The target is a late embryogenesis abundant protein of the LEA-2 subgroup from Tenacibaculum, or possibly one domain of it. Its site combines a largely helical stretch with a nearby loop and strand, and the design set against it is an 87-residue minibinder.

Target sequence: MKKKLIIGLIAGAGIYAAVKYQKVKESLNELSIKISGISNLKASFTQIRFNLSFVIHNPTNTHIGINTYKLLSLKQIKFYNKTNNAYLGTANVNFSNIQIPAKQTLEIKEVPTALPVKNILSNLALFKGNIEENLLIKLQFESLGKQFELIA

Starting binder: DYYDEYTIPYDGTEGIKYATLEFYTEDDKLYVRMTITFENGNKLELEKFLGKVESEEEYEKIRDEKLEEYIDFGEKILKEQEEAEKQ

Predicted complex (target, then binder):
């Protein structure tokens, strides 16, 4: 009885955490992402640097990030060529305690980004149209010690 | 201040209008800049600081030492892009 009760409590706590985690994951998957701006574009022969602005829209009735212990952090932004999914680079960021109220939009402005220029030089087609429309970003979140990816 | 501009060879098959290579000084600082200009008006500018120069002779020496390297780099990039788009 005591051994089974302890095992049941541990298993129950693990199931509760997994259910809560799954709800966060499902809410994140409902979000939509759009690049809202690219500014201060400068390049060297090793890196292309710019400031990225983007919006995250929460179309759900659920407030994302309402729990107070920094349950949701944005850690990385991965960049791809939208046409062929070629990887362009990763920006490491440090945005903790992300909050996106139900039915609202969060704008994150002017995020410093540096990507290897060689990946851009292999993807010059990005510049043959609207650069913002030719880029795909993937957001790498961390919550409860686990990682999530959100695709724009 | 000193300035030289060169055209990077490009055959015009990829939506790129032209590409140029510039050597210039600003406040005794020597820079190299490669600019790819696209048919839609977009530009990609790559720039590097090459060091300080105090005379025209120093400028010309560094320019001449670097010219072939940067022209060849630009040609390679444009040719590789052309080949990638054929696939």
């Amino acid at each position: 009885m005591k051994k089974k009760l302890i095992i049941g409590l541990i298993a129950g706590a693990g199931i509760y955490a997994a259910v809560k985690y799954q709800k966060v994951k499902e809410s994140l998957n409902e979000l939509s992402i759009k690049i809202s701006g690219i500014s201060n574009l400068k390049a060297s022969f090793t890196q292309i640097r710019f400031n990225l602005s983007f919006v995250i829209h929460n179309p759900t009735n659920t407030h994302i990030g309402i729990n107070t212990y920094k349950l949701l952090s944005l850690k990385q932004i991965k960049f791809y060529n939208k046409t062929n999914n070629a990887y362009l680079g990763t920006a490491n960021v440090n945005f903790s305690n992300i909050q996106i109220p139900a039915k609202q939009t969060l704008e994150i402005k002017e995020v410093p980004t540096a990507l290897p220029v060689k990946n851009i030089l292999s993807n010059l087609a990005l510049f043959k149209g609207n650069i913002e429309e030719n880029l795909l970003i993937k957001l790498q979140f961390e919550s409860l010690g686990k990682q999530f990816e959100l695709i724009a | 201040d000193y300035y030289d501009e060169y055209t990077i060879p490009y055959d015009g098959t990829e939506g790129i209008k032209y590409a140029t290579l510039e050597f210039y000084t600003e406040d005794d600082k020597l820079y190299v800049r490669m600019t790819i200009t696209f048919e839609n008006g977009n530009k990609l500018e790559l720039e590097k600081f090459l060091g300080k120069v105090e005379s025209e002779e120093e400028y010309e020496k560094i320019r001449d030492e670097k010219l072939e390297e940067y022209i060849d780099f630009g040609e390679k990039i444009l040719k590789e892009q052309e080949e990638a788009e054929k696939q």

All structures and outcomes here are computed, and none has been confirmed by experiment. Each mutant is built on and compared with the baseline, the best design so far.

The first mutant is E14->Y, in a binder loop where the glutamate's backbone hydrogen-bonds to target K128. Should it be adopted, the target is predicted to be held far more weakly. No reliable pose emerges. Tyrosine has a backbone too, so the cause may be its bulk or the loss of negative charge near the lysine.

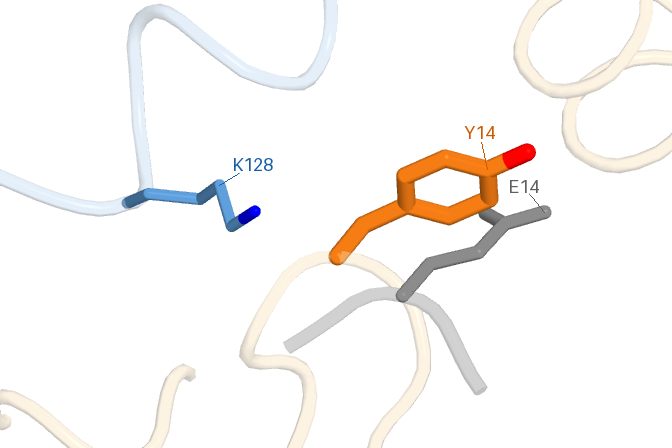
E14->Y near target K128, with the old side chain gray, the new one orange and the target blue. In every panel, a dashed line is a polar contact in that particular model; the discussion ignores those that don't recur across predictions.

In N40->S + F73->W, the binder's loop asparagine hydrogen-bonds to the backbone of target F127 and K128, while its helix phenylalanine packs against target F45 and L121. The predicted hold is much looser, and the binder cannot be placed with confidence. Serine may fall short of the backbone, or tryptophan may crowd its neighbors.

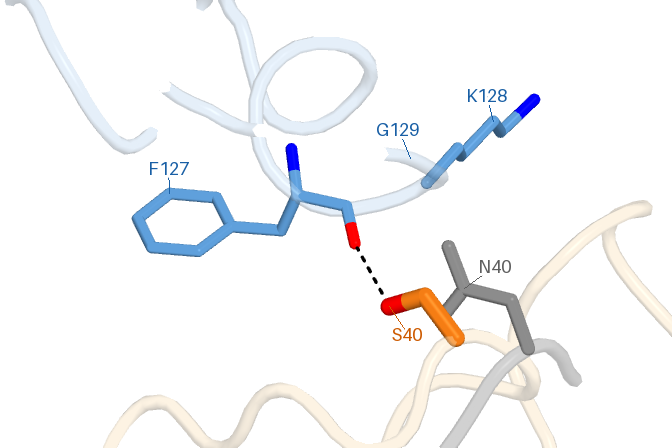
N40->S beside target F127, K128 and G129.

V32->K + E45->D alters binder strands 3 and 4, at residues that only graze target F45 and A43, respectively. The complex is likely far looser than the baseline's, and its arrangement is uncertain. Such faint contacts explain little, though both new residues suit a strand less well than the old.

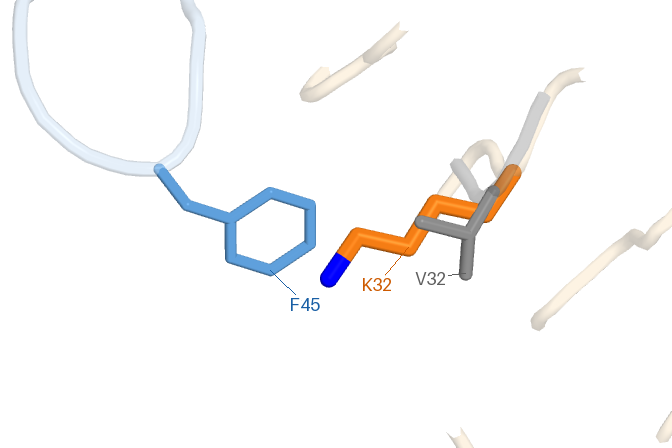
V32->K near target F45, with the mutant laid onto the baseline pose.

E85->S replaces a glutamate in the binder's helix that forms a salt bridge with target K128. With this substitution, the target is expected to be held more tightly, and the mutant becomes the baseline. Serine makes no lasting contact, so the contacts do not explain the gain. An exposed salt bridge can be worth little, since water already serves both charges well.

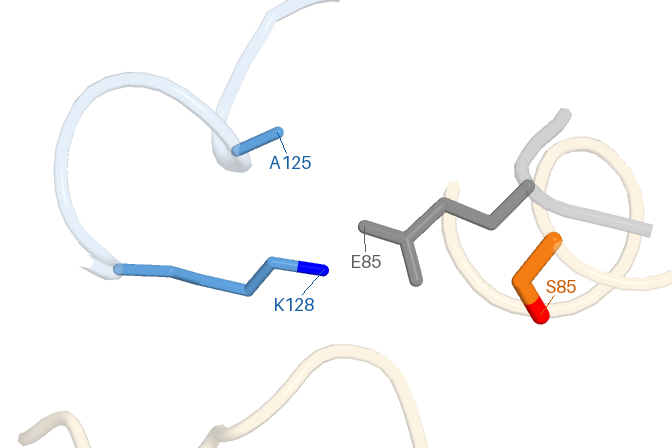
E85->S near target A125 and K128.

F38->W + Q81->V changes a binder strand residue lying against target L124 and F127, and a helix residue also touching L124. The modelled hold loosens greatly, leaving no dependable pose. The larger ring may not fit, or the beta-branched valine may unsettle the helix.

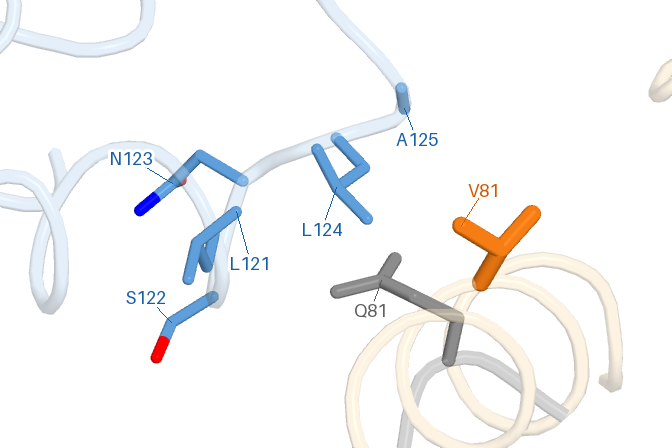
Q81->V beside target residues L121 through A125.

E14->Q revisits the binder's loop glutamate, which in this baseline only brushes target K128. The complex is likely looser. Q14 hydrogen-bonds to K128 through its backbone, but binder N40 loses its bond to the backbone of target F127. Glutamine and tyrosine both remove the charge, suggesting that it helps position this region.

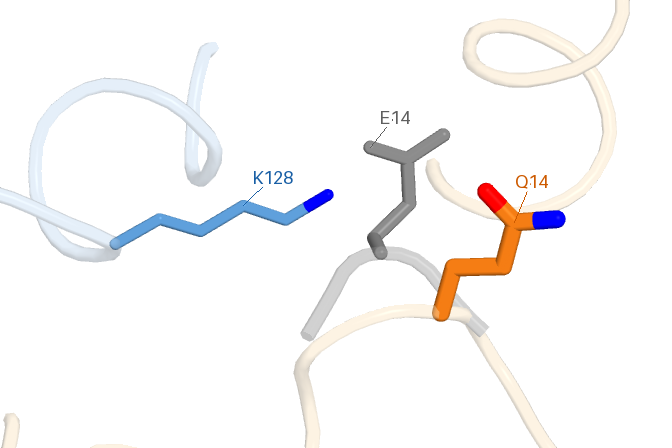
E14->Q near target K128.

In M34->L + D72->N, the methionine on binder strand 3 packs against target F45, and the helix aspartate has no steady partner on the target. Should the pair be adopted, a tighter hold is predicted, and both enter the baseline. L34 still meets F45, while N72 stays clear of the target. Leucine may provide a less flexible surface for the ring, but removing the aspartate's charge could matter as well.

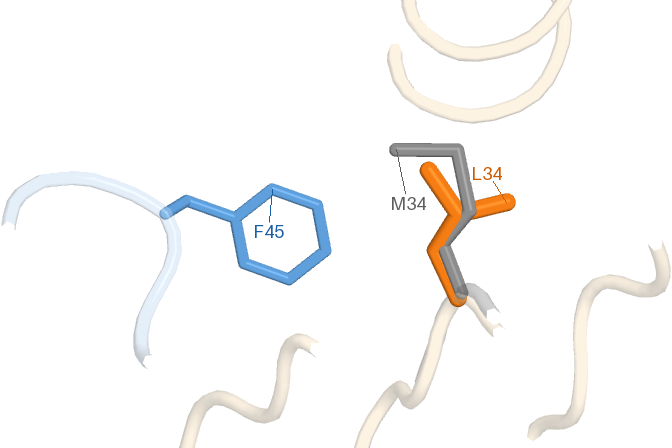
M34->L against target F45.

I16->V + N40->R changes two binder loop residues, one grazing target L124 and the other bonded to the backbone of target F127 and K128. The computed hold is much looser. V16 loses contact, and R40 bonds instead to target N130 and the backbone of G129, while binder Q81 gains a bond to the backbone of target L124. These new bonds may be poor replacements for those of asparagine, although the valine could share the blame.

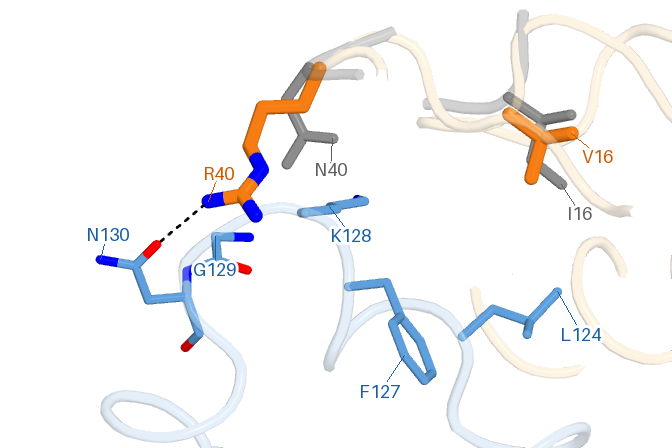
I16->V + N40->R with target L124, F127, K128, G129 and N130.

L44->Y replaces the leucine on binder strand 4 that rests against target F127. The complex is likely much looser than the baseline's, and no convincing pose is found. A rigid aromatic ring probably fits badly in the space that leucine fills.

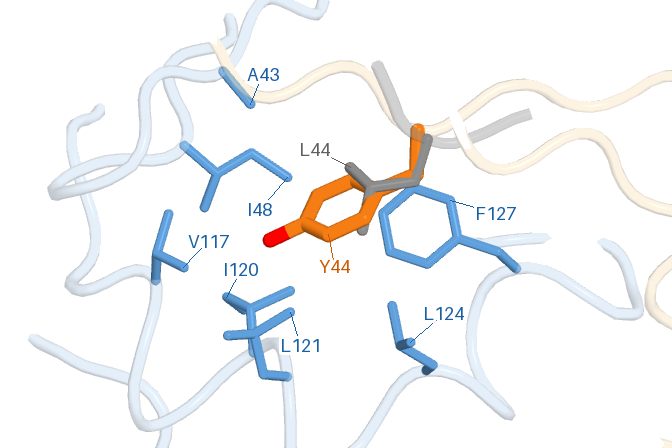
L44->Y among target A43, I48, V117, I120, L121, L124 and F127.

In L46->V + Y70->W, the binder's strand leucine spans target A43, S44, F45, V117 and L121, and its helix tyrosine touches F45. With both in place, the target is expected to be held far more weakly. The pose is unresolved. Valine may leave a gap at the center of the site, or tryptophan may crowd F45.

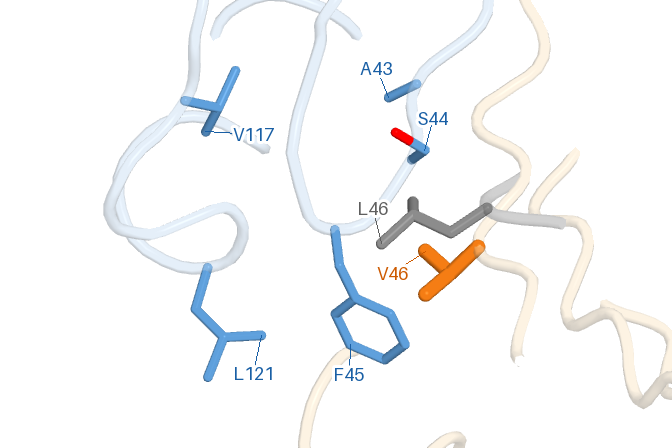
L46->V with target A43, S44, F45, V117 and L121.

N40->L + K48->A replaces the binder asparagine bonded to the backbone of target F127 and K128, along with a strand lysine lying against target F45. The predicted hold is far looser, with no trustworthy placement. Leucine's side chain cannot hydrogen-bond and alanine offers F45 little cover, so either could be responsible.

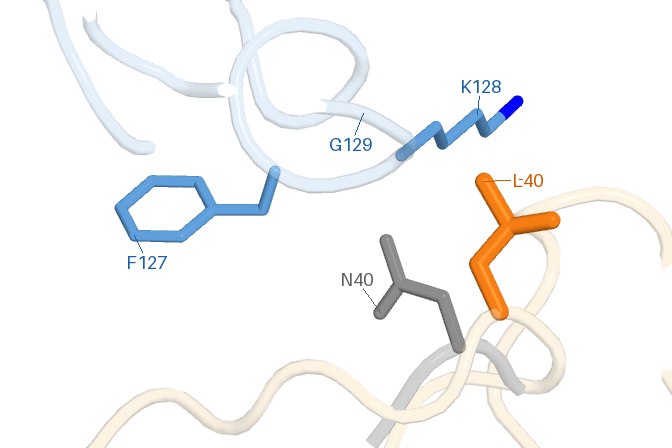
N40->L near target F127, K128 and G129, with the mutant laid onto the baseline pose.

T13->I changes a binder loop residue with no persistent target contact. The complex is likely far looser, and its geometry is uncertain. Contacts offer no explanation, but the threonine hydroxyl may help shape the loop that carries binder E14.

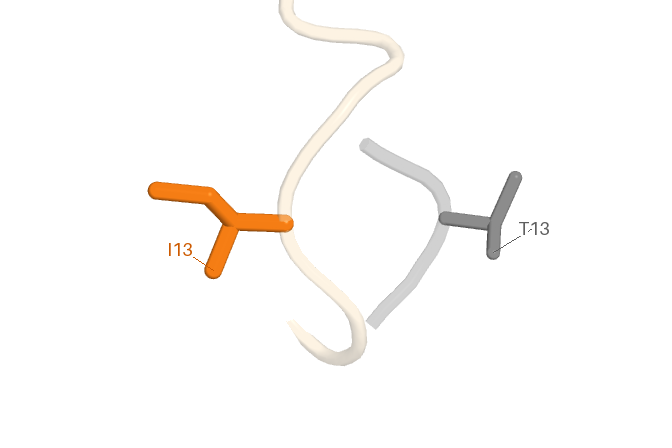
T13->I, laid onto the baseline pose, with no target residue close enough to draw.

F38->H + N40->L alters the binder ring that meets target L124 and F127, plus the asparagine bonded to the neighboring target backbone. Should these be adopted, the modelled hold becomes much weaker, and no firm pose remains. The pair puts a polar ring against nonpolar side chains and a nonpolar group against polar backbone, both plausible mismatches.

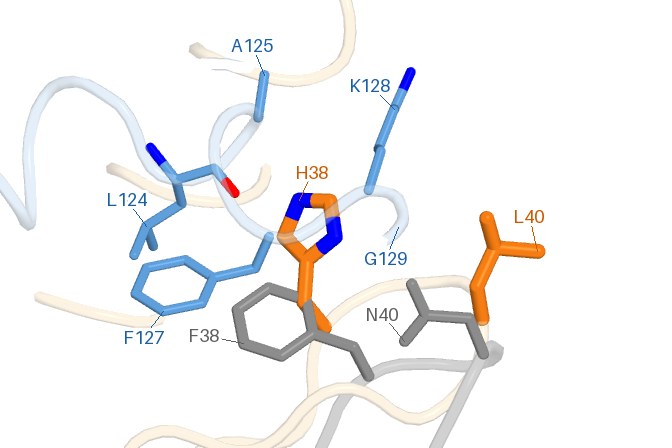
F38->H + N40->L with target L124, A125, F127, K128 and G129.

L46->Y + F73->I changes two binder residues that both pack against target F45 and L121. The expected hold is far looser, and the binder finds no settled position. Enlarging one side chain while shrinking the other probably fails to restore the shape of their shared surface.

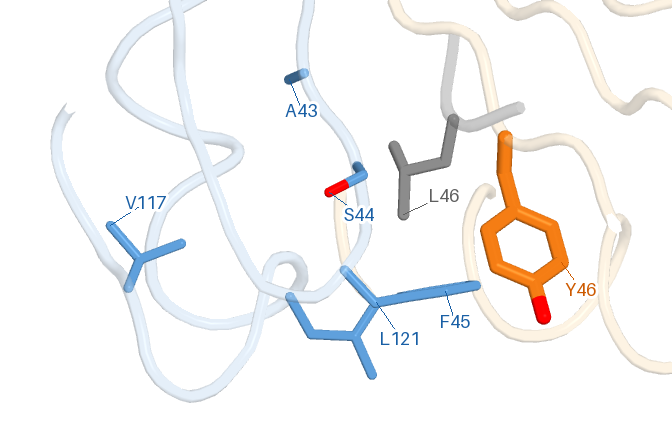
L46->Y with target A43, S44, F45, V117 and L121.

In L44->W + E47->L, both on binder strand 4, the leucine touches target F127 and the glutamate pairs backbone to backbone with target A43. The complex is likely much looser, with no credible pose. Leucine at 47 could in principle keep the backbone bond, which makes tryptophan's bulk the likelier cause, though this pair cannot prove it.

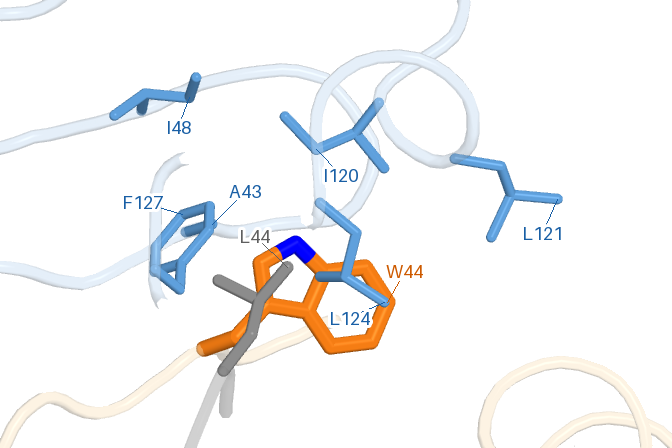
L44->W among target A43, I48, I120, L121, L124 and F127.

V32->Y replaces the binder strand valine that just reaches target F45. Should it be adopted, the target is predicted to be held far more weakly. No pose is well defined. Like lysine earlier, tyrosine is much longer than valine, so room here may be limited.

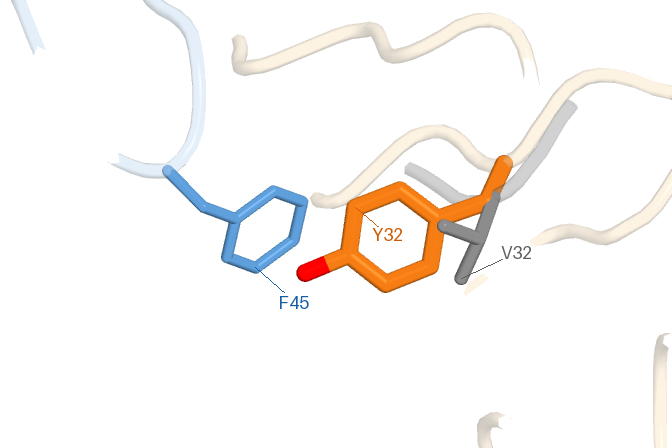
V32->Y near target F45, with the mutant laid onto the baseline pose.

Q81->D + A84->K lies in the binder's helix, where the glutamine packs against target L124 and the alanine makes no steady contact. The computed hold is tighter, and both substitutions join the baseline. D81 keeps the L124 contact and forms a salt bridge with target K128, while K84 hydrogen-bonds to the backbone of target S122. Either could supply the gain. K128 again has an acidic partner on the helix, one turn from the former E85 and perhaps better placed.

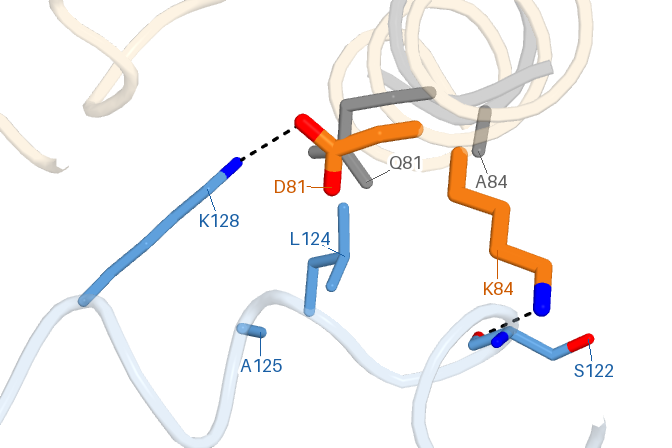
Q81->D + A84->K with target S122, L124, A125 and K128.

In E14->A + F38->P, the binder glutamate's backbone bonds to target K128, and the phenylalanine packs against target L124, F127 and K128. The complex is likely far looser. A14 keeps its backbone bond, but P38 touches only F127. Binder N40 and N42 both lose their bonds to the F127 backbone, although N40 gains a backbone pairing with target G129. Proline probably distorts the strand and the turn after it, and the lost charge at 14 may add to the cost.

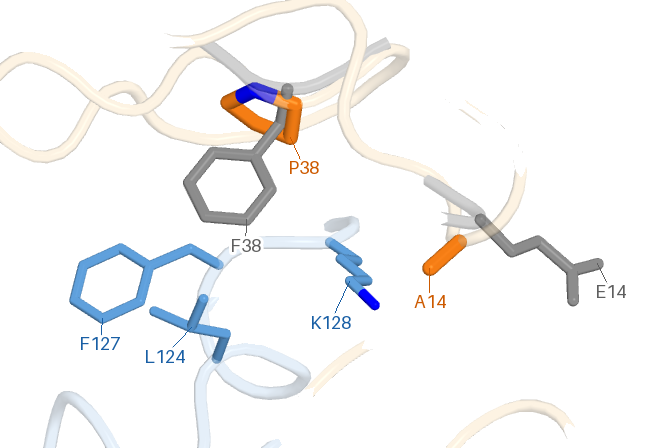
E14->A + F38->P with target L124, F127 and K128.

L44->W now appears alone, replacing the binder leucine against target F127. With it, the target is expected to be held much more weakly, again without a reliable pose. Tryptophan is thus damaging even without E47->L, and together with the tyrosine result this suggests that the position cannot take a large ring.

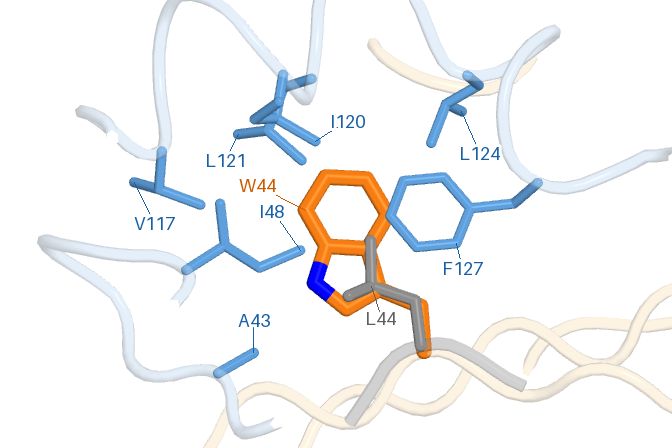
L44->W among target A43, I48, V117, I120, L121, L124 and F127.

The best design overall carries M34->L + D72->N + Q81->D + A84->K + E85->S. It is predicted to hold the target far more tightly than the starting binder, with a confidently modelled interface.

Final binder: DYYDEYTIPYDGTEGIKYATLEFYTEDDKLYVRLTITFENGNKLELEKFLGKVESEEEYEKIRDEKLEEYINFGEKILKEDEEKSKQ

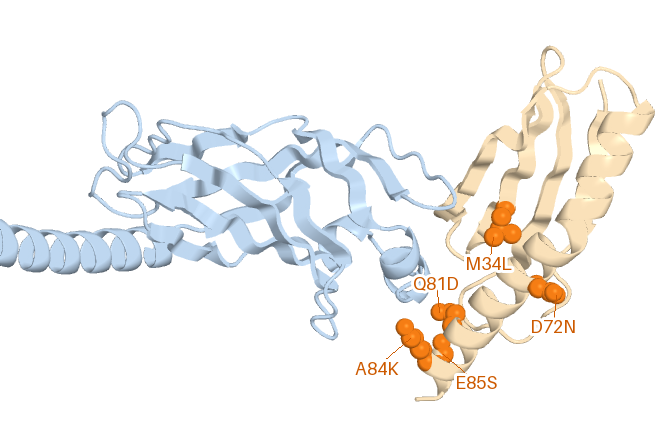
The final complex, with the target pale blue, the binder pale orange and the substituted side chains as orange spheres.

The predictions favor a closely fitted nonpolar surface with polar contacts at its rim. Target F45 is covered by binder L34, L46, K48, Y70 and F73, and target L121 by L46, F73 and I77. Binder I36 and F38 meet target L124, while F38 and L44 meet target F127. Medium-sized aliphatic side chains suit positions 34, 44 and 46, and phenylalanine suits 38 and 73, although most of this evidence comes from paired substitutions.

At the rim, the favored binder keeps N40 and N42 bonded to the target backbone around F127, and the backbone of E47 paired with target A43. It keeps glutamate at 14, offers target K128 an aspartate at 81, and reaches the backbone of target S122 with lysine at 84, while serine serves better than glutamate at 85. The predictions argue against large rings at binder positions 32 and 44, a neutral residue at 14 and isoleucine at 13, and, less directly, against proline at 38 or any of the tested replacements for N40.